Designing an antibody Fv against a helix-turn-helix protein

Target helix-turn-helix sequence (residues cited without a prefix): MFKNQADGRKNLVGIKIHEVRKARGISQRQVADDLNEMGLIIDKNAVQRMESGQRFITDIELITIAKYLDIPLNELMASFSK

Starting Fv (heavy chain H: and light chain L:, each numbered sequentially): VH: EVQLVESGGGLVQPGGSLRLSCAASGYTLSHRAMHWVRQAPGKGLEWVGMINSGIDMLRFNPNFKDRFTISADTSKNTAYLQMNSLRAEDTAVYYCATGRPPPKGLAYWGQGTLVTVSS VL: DIQMTQSPSSLSASVGDRVTITCKSSQSINPLSLLVNDRAWYQQKPGKAPKLLIYWASKLQSGVPSRFSGSGSGTDFTLTISSLQPEDFATYYCQQQLYGPVTFGQGTKVEIK

Backbone model:
């Protein structure tokens, strides 16, 4: 259980999104621009709120982000399973 | 500039083993998925598998999973394809390839290395 | 799993012709295919590695001439060369990608008439 790290979080995958984005050296603005190119209408502030847990992530957004990050959905949703 | 260079191909007898290398430069190997794709003489492209070492992800075409292994050495920025129990049908040019973040197809390919399995 | 079938398997054409190659996938019910069309097209010349032409079904890769275009949705995808040039005689492959797994069509050889 990872509740002690993010009280009031509206999403769990934002932690993984942040980790992968930082590891790749990508800005939140670039993520927003790339997601818009993929057909998901989203701005930089929405990306920031997703990563910080301040925003819900819909199933459409989750699937698009999994494709964007090139990560199977079950991996994106797992916090280092195993 | 992104570059991929395969090496380690050659002639091997049926039942033998061979390890191919894919040396990457111009990017950090752990930042992108790296794919192995093969092409038998006169035939089409066949995906072998992929590794994304940055997230410990490894996927195989089911046709190869018991005979082939994919690995990476991030300190050398190099990926490997270990092929065991080789058969004549494994004769092919083997390519490594990668894309950009976000994934926009396989934009970068190596030159390929030929593996010939013959008595 | 998704199967990719190209047609025709080969064709003969002259410089200046409009060429159309079709790729069909066995299914399109994957939600990623509905949002981000994950089809790509590659060109391959003898002795060379494949070259990416089109990604996400219709987006032109940097450095690829504008005479190449891609279209389609659902199960049917098309690569079009609006005016064939001498350097376009090659084999063309369609491709799909879902979370890393890749499937290629069997190829279409474009030859000089």
């Amino acid at each position: 259980m990872f509740k002690n790290q993010a009280d009031g979080r509206k999403n769990l995958v934002g932690i993984k999104i942040h980790e992968v984005r930082k590891a790749r050296g990508i800005s939140q603005r670039q993520v927003a621009d790339d997601l818009n190119e993929m057909g998901l209408i989203i701005d930089k502030n929405a990306v920031q709120r997703m990563e910080s847990g301040q925003r819900f992530i819909t199933d459409i957004e989750l699937i698009t982000i999994a494709k964007y990050l090139d990560i199977p959905l079950n991996e994106l949703m797992a916090s280092f399973s195993k | 500039e992104v570059q991929l260079v395969e090496s380690g191909g050659g002639l091997v007898q049926p039942g033998g083993s061979l390890r191919l290398s894919c040396a990457a430069s111009g990017y950090t190997l752990s930042h992108r998925a790296m794919h192995w794709v093969r092409q038998a003489p006169g035939k089409g492209l066949e995906w072998v598998g992929m590794i994304n070492s940055g997230i410990d992800m490894l996927r195989f075409n089911p046709n190869f999973k018991d005979r082939f292994t994919i690995s990476a050495d991030t300190s050398k920025n190099t990926a490997y394809l270990q092929m065991n129990s080789l058969r004549a049908e494994d004769t092919a040019v083997y390519y490594c390839a990668t894309g950009r973040p976000p994934p926009k197809g396989l934009a970068y390919w190596g030159q390929g290395t030929l593996v010939t399995v013959s008595s | 799993d998704i199967q990719m079938t190209q047609s025709p398997s080969s064709l003969s054409a002259s410089v200046g012709d409009r060429v159309t190659i079709t790729c069909k996938s066995s299914q399109s019910i994957n939600p990623l295919s509905l949002l981000v069309n994950d089809r790509a097209w590659y060109q391959q010349k003898p002795g060379k590695a494949p070259k990416l032409l089109i990604y996400w079904a219709s987006k032109l890769q940097s450095g690829v001439p504008s005479r190449f275009s891609g279209s389609g949705s659902g199960t049917d995808f098309t690569l079009t060369i609006s005016s064939l040039q001498p350097e376009d005689f090659a084999t063309y492959y369609c491709q799909q990608q879902l979370y890393g797994p890749v499937t290629f069509g069997q190829g279409t050889k474009v030859e000089i008439k």

All structures and rankings here are computed predictions of the interface, untested by experiment.

1. L:Asp38 forms a salt bridge with target Lys67, so what happens when L:D38K reverses its charge? The mutant ranks about the same, and the starting design remains the current lead. The lysine hydrogen-bonds to the Lys67 backbone and pairs with Asp70, so one salt bridge probably substitutes for another.

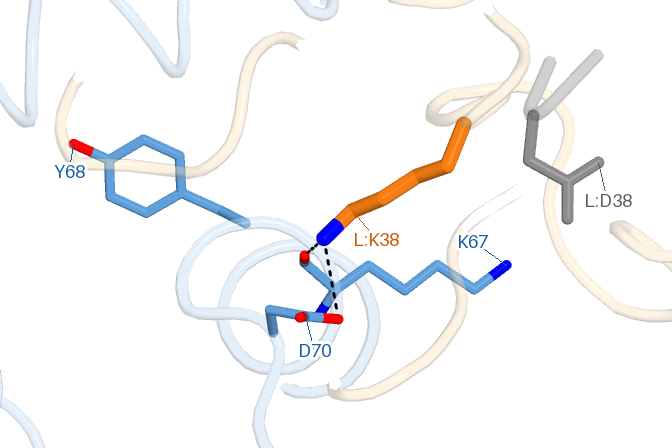
L:D38K near Lys67, Tyr68 and Asp70, with the old side chain gray, the new one orange and target residues blue. Each close-up shows one of several predicted models, with close polar atoms joined by dashes; the discussion ignores those that don't recur across predictions.

2. H:His31 touches Ala23 and Arg24 and bonds to the Ala23 backbone, while H:Met57 rests on Pro72. How does H:H31N + H:M57Y fare? It ranks better and becomes the current lead. The asparagine keeps only Arg24, the tyrosine lies against Pro72, and H:Asn52 gains a hydrogen bond to the Asp70 backbone. Aromatic rings often sit well on proline, though neither mutation can be credited alone.

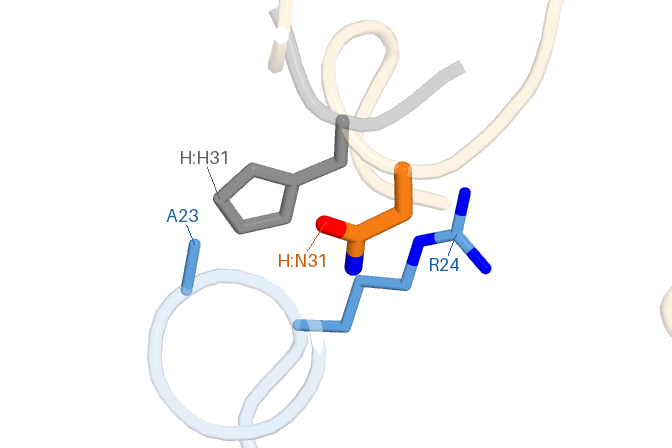
H:H31N beside Ala23 and Arg24.

3. H:Arg59 has no stable target contact, whereas H:Pro102 sits against Asp34, Met38 and Tyr68. What does H:R59Q + H:P102H do? This pair ranks worse. The mutant cannot be placed reliably on the target, so its contacts are unknown, but histidine may fit poorly where the compact proline sits.

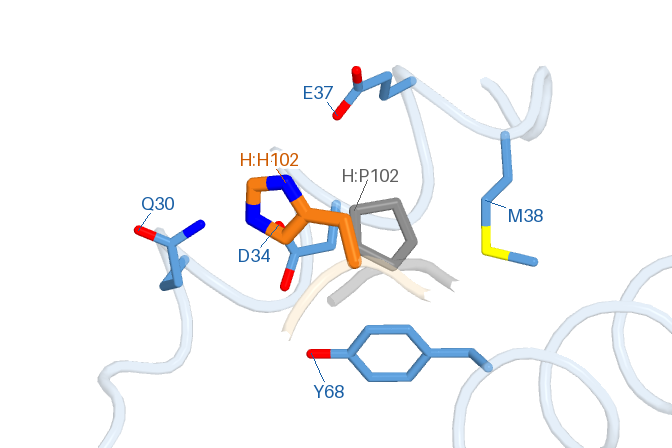
H:P102H, overlaid on the lead's pose, near Gln30, Asp34, Glu37, Met38 and Tyr68.

4. What if that same arginine changes alone, in H:R59P? The mutant ranks better and takes over as the current lead. The proline makes no lasting contact either, but H:Asn52 now bonds to the Leu69 backbone, H:Ile55 reaches Val20 and H:Tyr57 reaches Ile71. Proline restricts the backbone and may settle the neighboring CDR-H2 residues against the target.

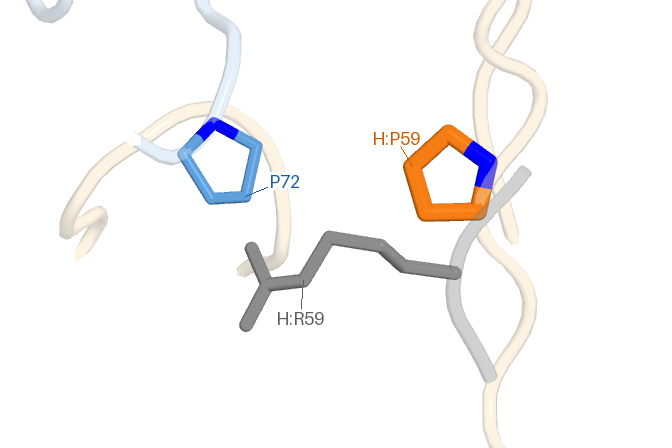
H:R59P with target Pro72.

5. H:Gly54 grazes Val20 and Ala23, and H:Tyr57 covers Ile71, Pro72 and Glu75. What comes of enlarging both with H:G54R + H:Y57W? The result ranks far worse. Arginine meets Ala23, tryptophan misses Ile71, and H:Asn52 loses its bonds to the target backbone. Bulk at either site may push the loop out of position.

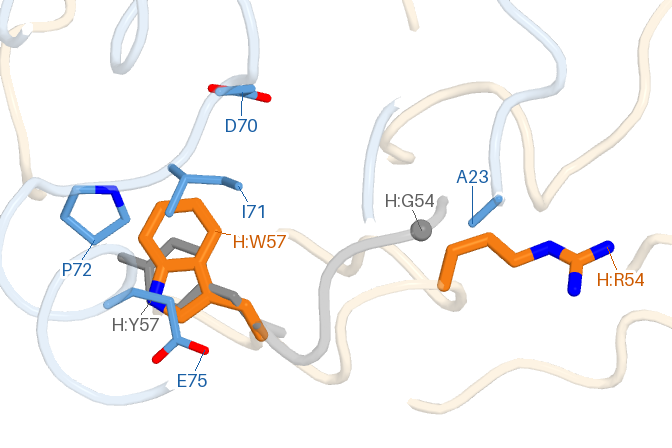
H:G54R + H:Y57W with Ala23, Ile71, Pro72 and Glu75.

6. L:Val36 leans on Lys67 in the current lead. How does L:V36P compare? It ranks worse. The proline touches Met38 instead, L:Leu35 takes up Lys67, L:Leu34 gains a backbone hydrogen bond to Thr64, and L:Tyr99 leaves Pro72. These mixed changes do not clearly explain the drop.

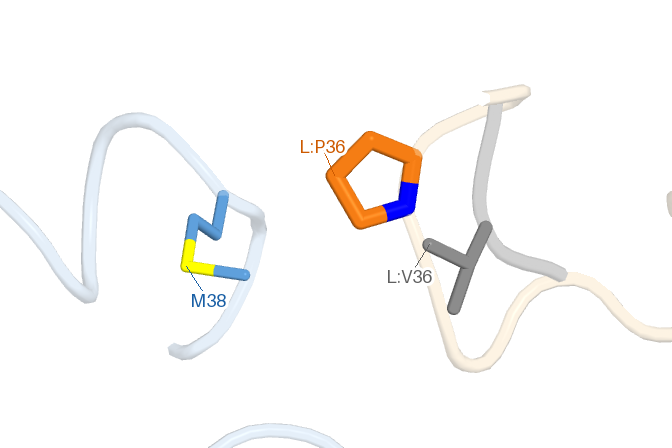
L:V36P beside Met38, with the lead overlaid on the mutant's pose.

7. What about H:Y57S + L:L98R, which replaces the ring on Ile71, Pro72 and Glu75 and a leucine with no regular partner? The mutant ranks worse. Serine hydrogen-bonds to Glu75 and arginine touches Lys67, but these gains probably fail to repay the lost aromatic packing.

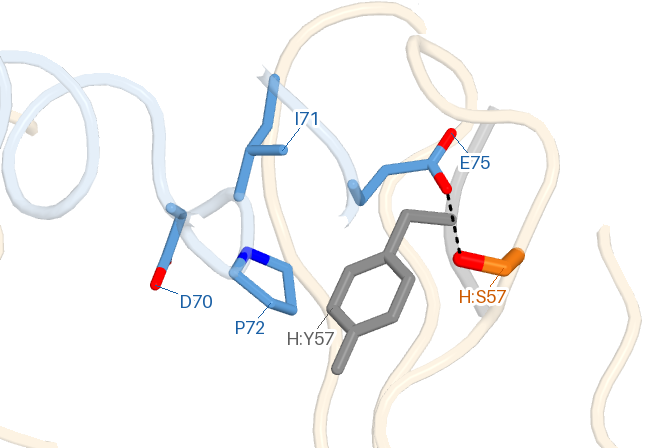
H:Y57S near Asp70, Ile71, Pro72 and Glu75.

8. H:Ile55 nestles among Val20, Leu69 and Ile71, and H:Pro102 meets Asp34, Glu37, Met38 and Tyr68. Where does H:I55Y + H:P102E land? It ranks far worse. The tyrosine shifts toward Pro72 and Glu75 and bonds to the Asp70 backbone, while H:Asn52 loses its hydrogen bonds. The glutamate lies near Asp34, so charge repulsion and a disturbed CDR-H2 may both contribute.

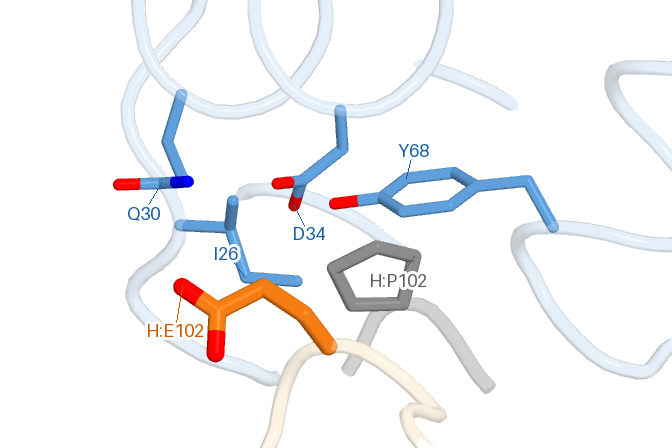
H:P102E near Ile26, Gln30, Asp34 and Tyr68, with the lead overlaid on the mutant's pose.

9. What follows when H:I55G + L:L32S trims that same isoleucine and a leucine resting on Ile63? The design ranks worse. Neither new residue holds a target contact, which suggests that the cost is lost hydrophobic packing at one or both sites.

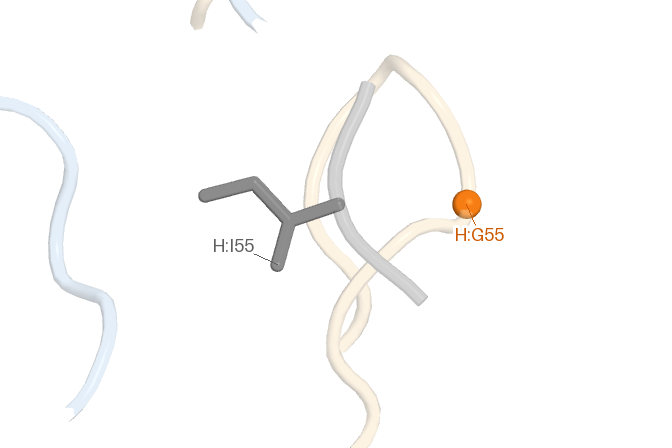
H:I55G, with the lead overlaid on the mutant's pose and no target residue near enough to draw.

10. H:Asn31 touches Arg24, and H:Pro103 lies against Tyr68 and Asp70. What is the effect of H:N31V + H:P103E? This mutant ranks far worse. Valine moves to Ala23, while glutamate gives up the proline's packing and puts a negative charge beside Asp70. Repulsion is a likely cause, although the valine may share the blame.

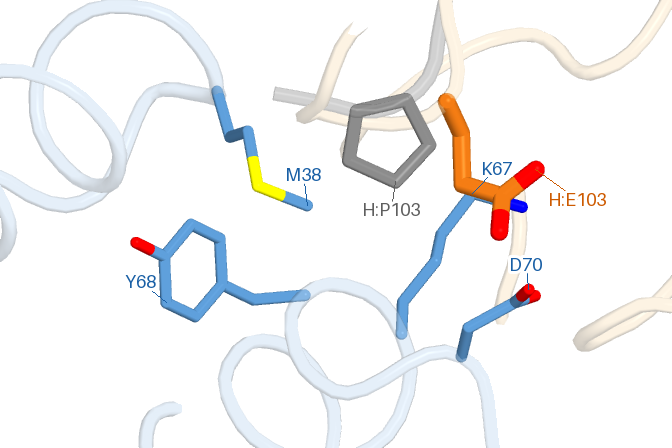
H:P103E with Met38, Lys67, Tyr68 and Asp70.

11. In the current lead, L:Asp38 only brushes Lys67. How does the neutral replacement L:D38T do? It ranks far worse. Threonine brushes Lys67 too, so local contacts explain little. Farther off, the L:Gly100 backbone gains a hydrogen bond to Asp70 and H:Asn52 loses its bond to Leu69, hinting at a shifted fit.

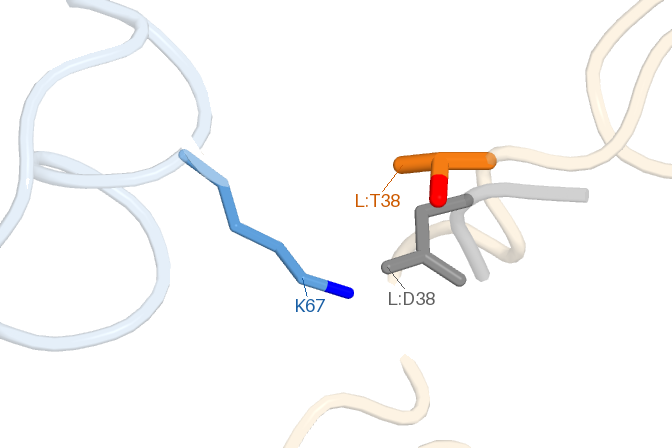
L:D38T beside Lys67.

12. L:Leu98 has no consistent partner on the target. What does its isomer bring in L:L98I? The ranking is essentially unchanged, and the leucine stays. Isoleucine finds no partner either, which probably explains the tie.

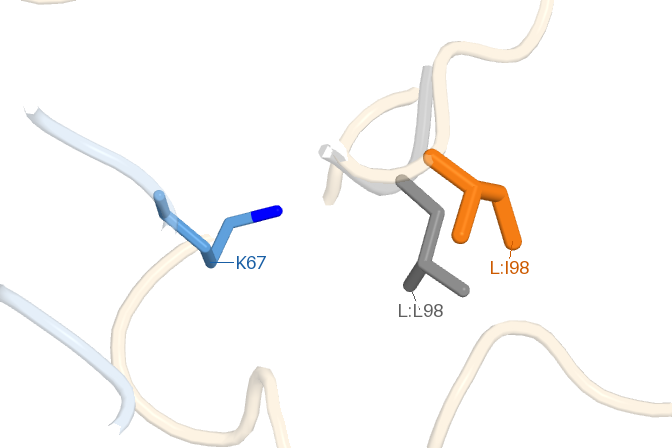
L:L98I with target Lys67.

13. H:Lys104 lies against Glu37 in a salt bridge, and L:Asp38 skims Lys67. What happens with H:K104R + L:D38E, which preserves both charges? The pair ranks worse. Arginine keeps the bridge but not the packing, glutamate still skims Lys67, and L:Val36 loses Lys67. Side-chain length and shape seem to matter at one site or both.

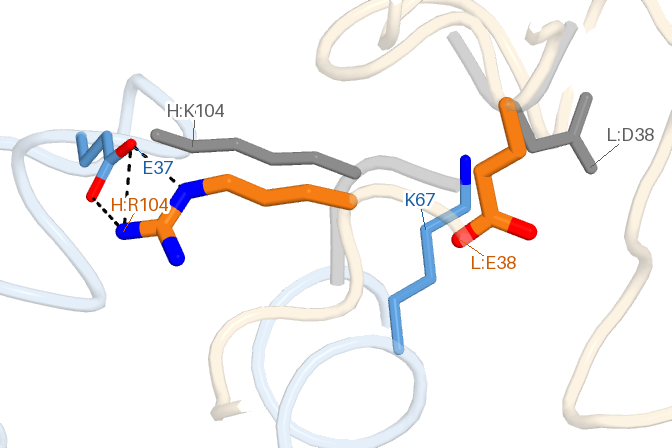
H:K104R + L:D38E with Glu37 and Lys67.

14. How does H:N31Q + H:K104E fare, lengthening the residue on Arg24 and reversing the charge paired with Glu37? It ranks worse. Glutamine still touches Arg24, but glutamate has no stable contact, making the lost salt bridge the likelier cause.

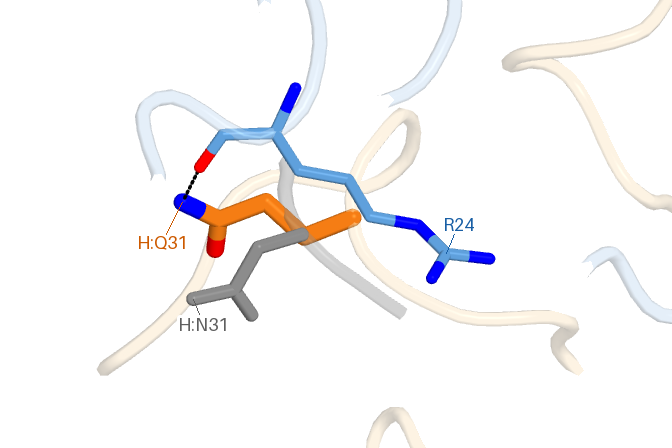
H:N31Q beside Arg24.

15. L:Tyr99 contacts Ala66, Lys67, Ile71 and Pro72. What if L:Y99F removes its hydroxyl? The mutant ranks level with the current lead, which is kept. Phenylalanine touches the same residues, so the hydroxyl appears dispensable.

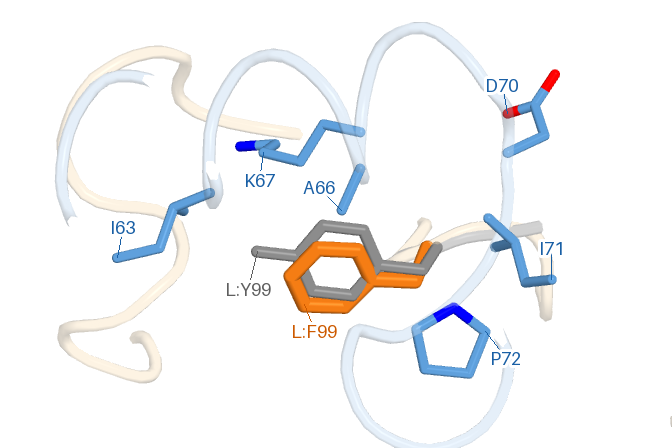
L:Y99F among Ala66, Lys67, Ile71 and Pro72.

16. Where does L:L32E + L:Y99L land, replacing that same tyrosine and the leucine on Ile63? This combination ranks worse. L:Leu99 retains the ring's partners, while L:Glu32 loses Ile63. A charge probably suits that nonpolar spot poorly, though losing the ring may also cost something.

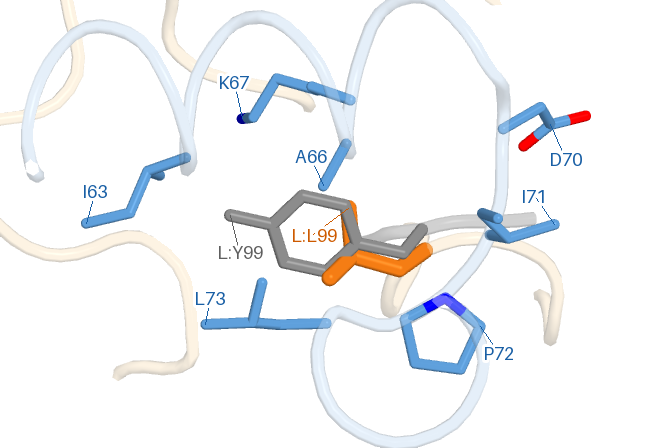
L:Y99L among Ile63, Ala66, Lys67, Ile71 and Pro72.

17. H:Pro101 hardly reaches Asp34, and L:Arg39 has no persistent target contact. What does H:P101I + L:R39L do? It ranks better and becomes the current lead. Isoleucine settles against Arg24 and Tyr68, the leucine stays off the target, and L:Val36 lets go of Lys67. The added packing plausibly helps, but an indirect effect of L:R39L cannot be excluded.

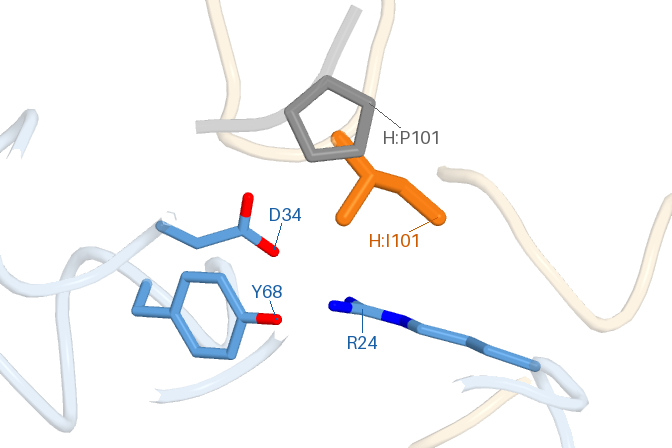
H:P101I near Arg24, Asp34 and Tyr68.

18. L:Asp38 now lies against Lys67 in a salt bridge. How does L:D38T fare in this setting? The mutant ranks far worse. Threonine touches Lys67 without pairing charges, and H:Asn52 loses its bond to Asp70. Since lysine is tolerated here in the starting design, the position may favor a residue able to pair with either Lys67 or Asp70.

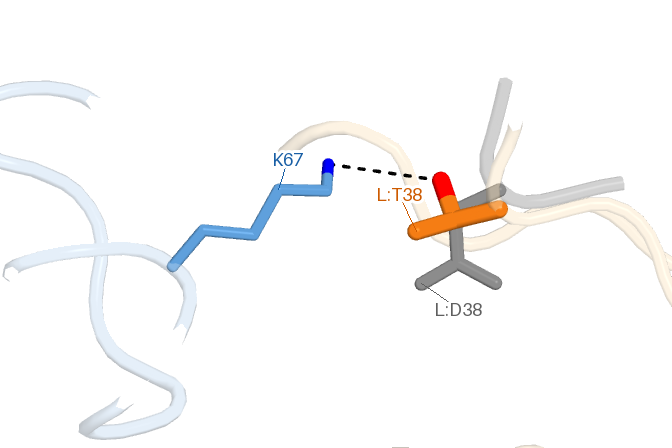
L:D38T with target Lys67.

The best design overall carries H:H31N + H:M57Y + H:R59P + H:P101I + L:R39L. It ranks far better than the start, and its interface is predicted with moderate confidence.

Its sequence: VH: EVQLVESGGGLVQPGGSLRLSCAASGYTLSNRAMHWVRQAPGKGLEWVGMINSGIDYLPFNPNFKDRFTISADTSKNTAYLQMNSLRAEDTAVYYCATGRIPPKGLAYWGQGTLVTVSS VL: DIQMTQSPSSLSASVGDRVTITCKSSQSINPLSLLVNDLAWYQQKPGKAPKLLIYWASKLQSGVPSRFSGSGSGTDFTLTISSLQPEDFATYYCQQQLYGPVTFGQGTKVEIK

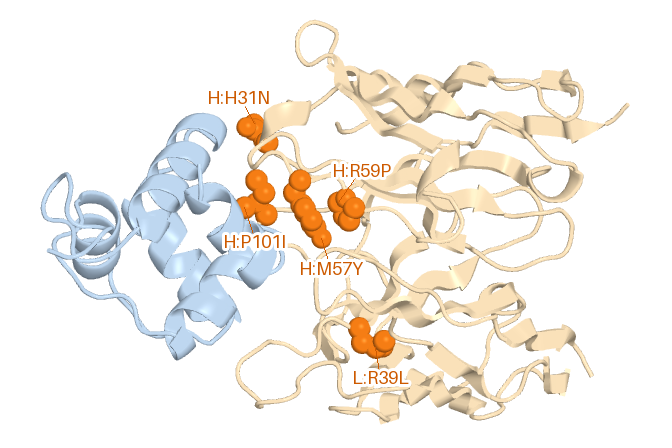
The final complex, with the target pale blue, the binder pale orange and side chains that differ from the start as orange spheres.

Against this target, the predictions favor fitted nonpolar packing supported by specific polar contacts. In CDR-H2, that means aliphatic H:Ile55 on Lys16, Leu69 and Ile71, aromatic H:Tyr57 over Ile71, Pro72 and Glu75, and H:Pro59 apparently helping indirectly. H:Asn52 bonds to the Leu69 and Asp70 backbone, and losing either bond accompanies most of the steepest drops. In CDR-H3, H:Ile101 and H:Pro102 cover Tyr68, uncharged H:Pro103 rests on Asp70, and positive H:Lys104 pairs with Glu37.

On the light chain, the favored arrangement has acidic L:Asp38 and the L:Gln97 backbone holding Lys67, L:Leu34 and L:Leu35 on Ile63, and L:Val36 and L:Trp56 on Met38. L:Tyr99 meets Pro72, where phenylalanine does about as well. The predictions argue most directly against threonine in place of L:Asp38 and proline in place of L:Val36. With less certainty, because the mutations come in pairs, they also disfavor acidic CDR-H3 residues facing Asp34, Glu37 or Asp70, and either enlarging or stripping back the CDR-H2 side chains that cover Ile71.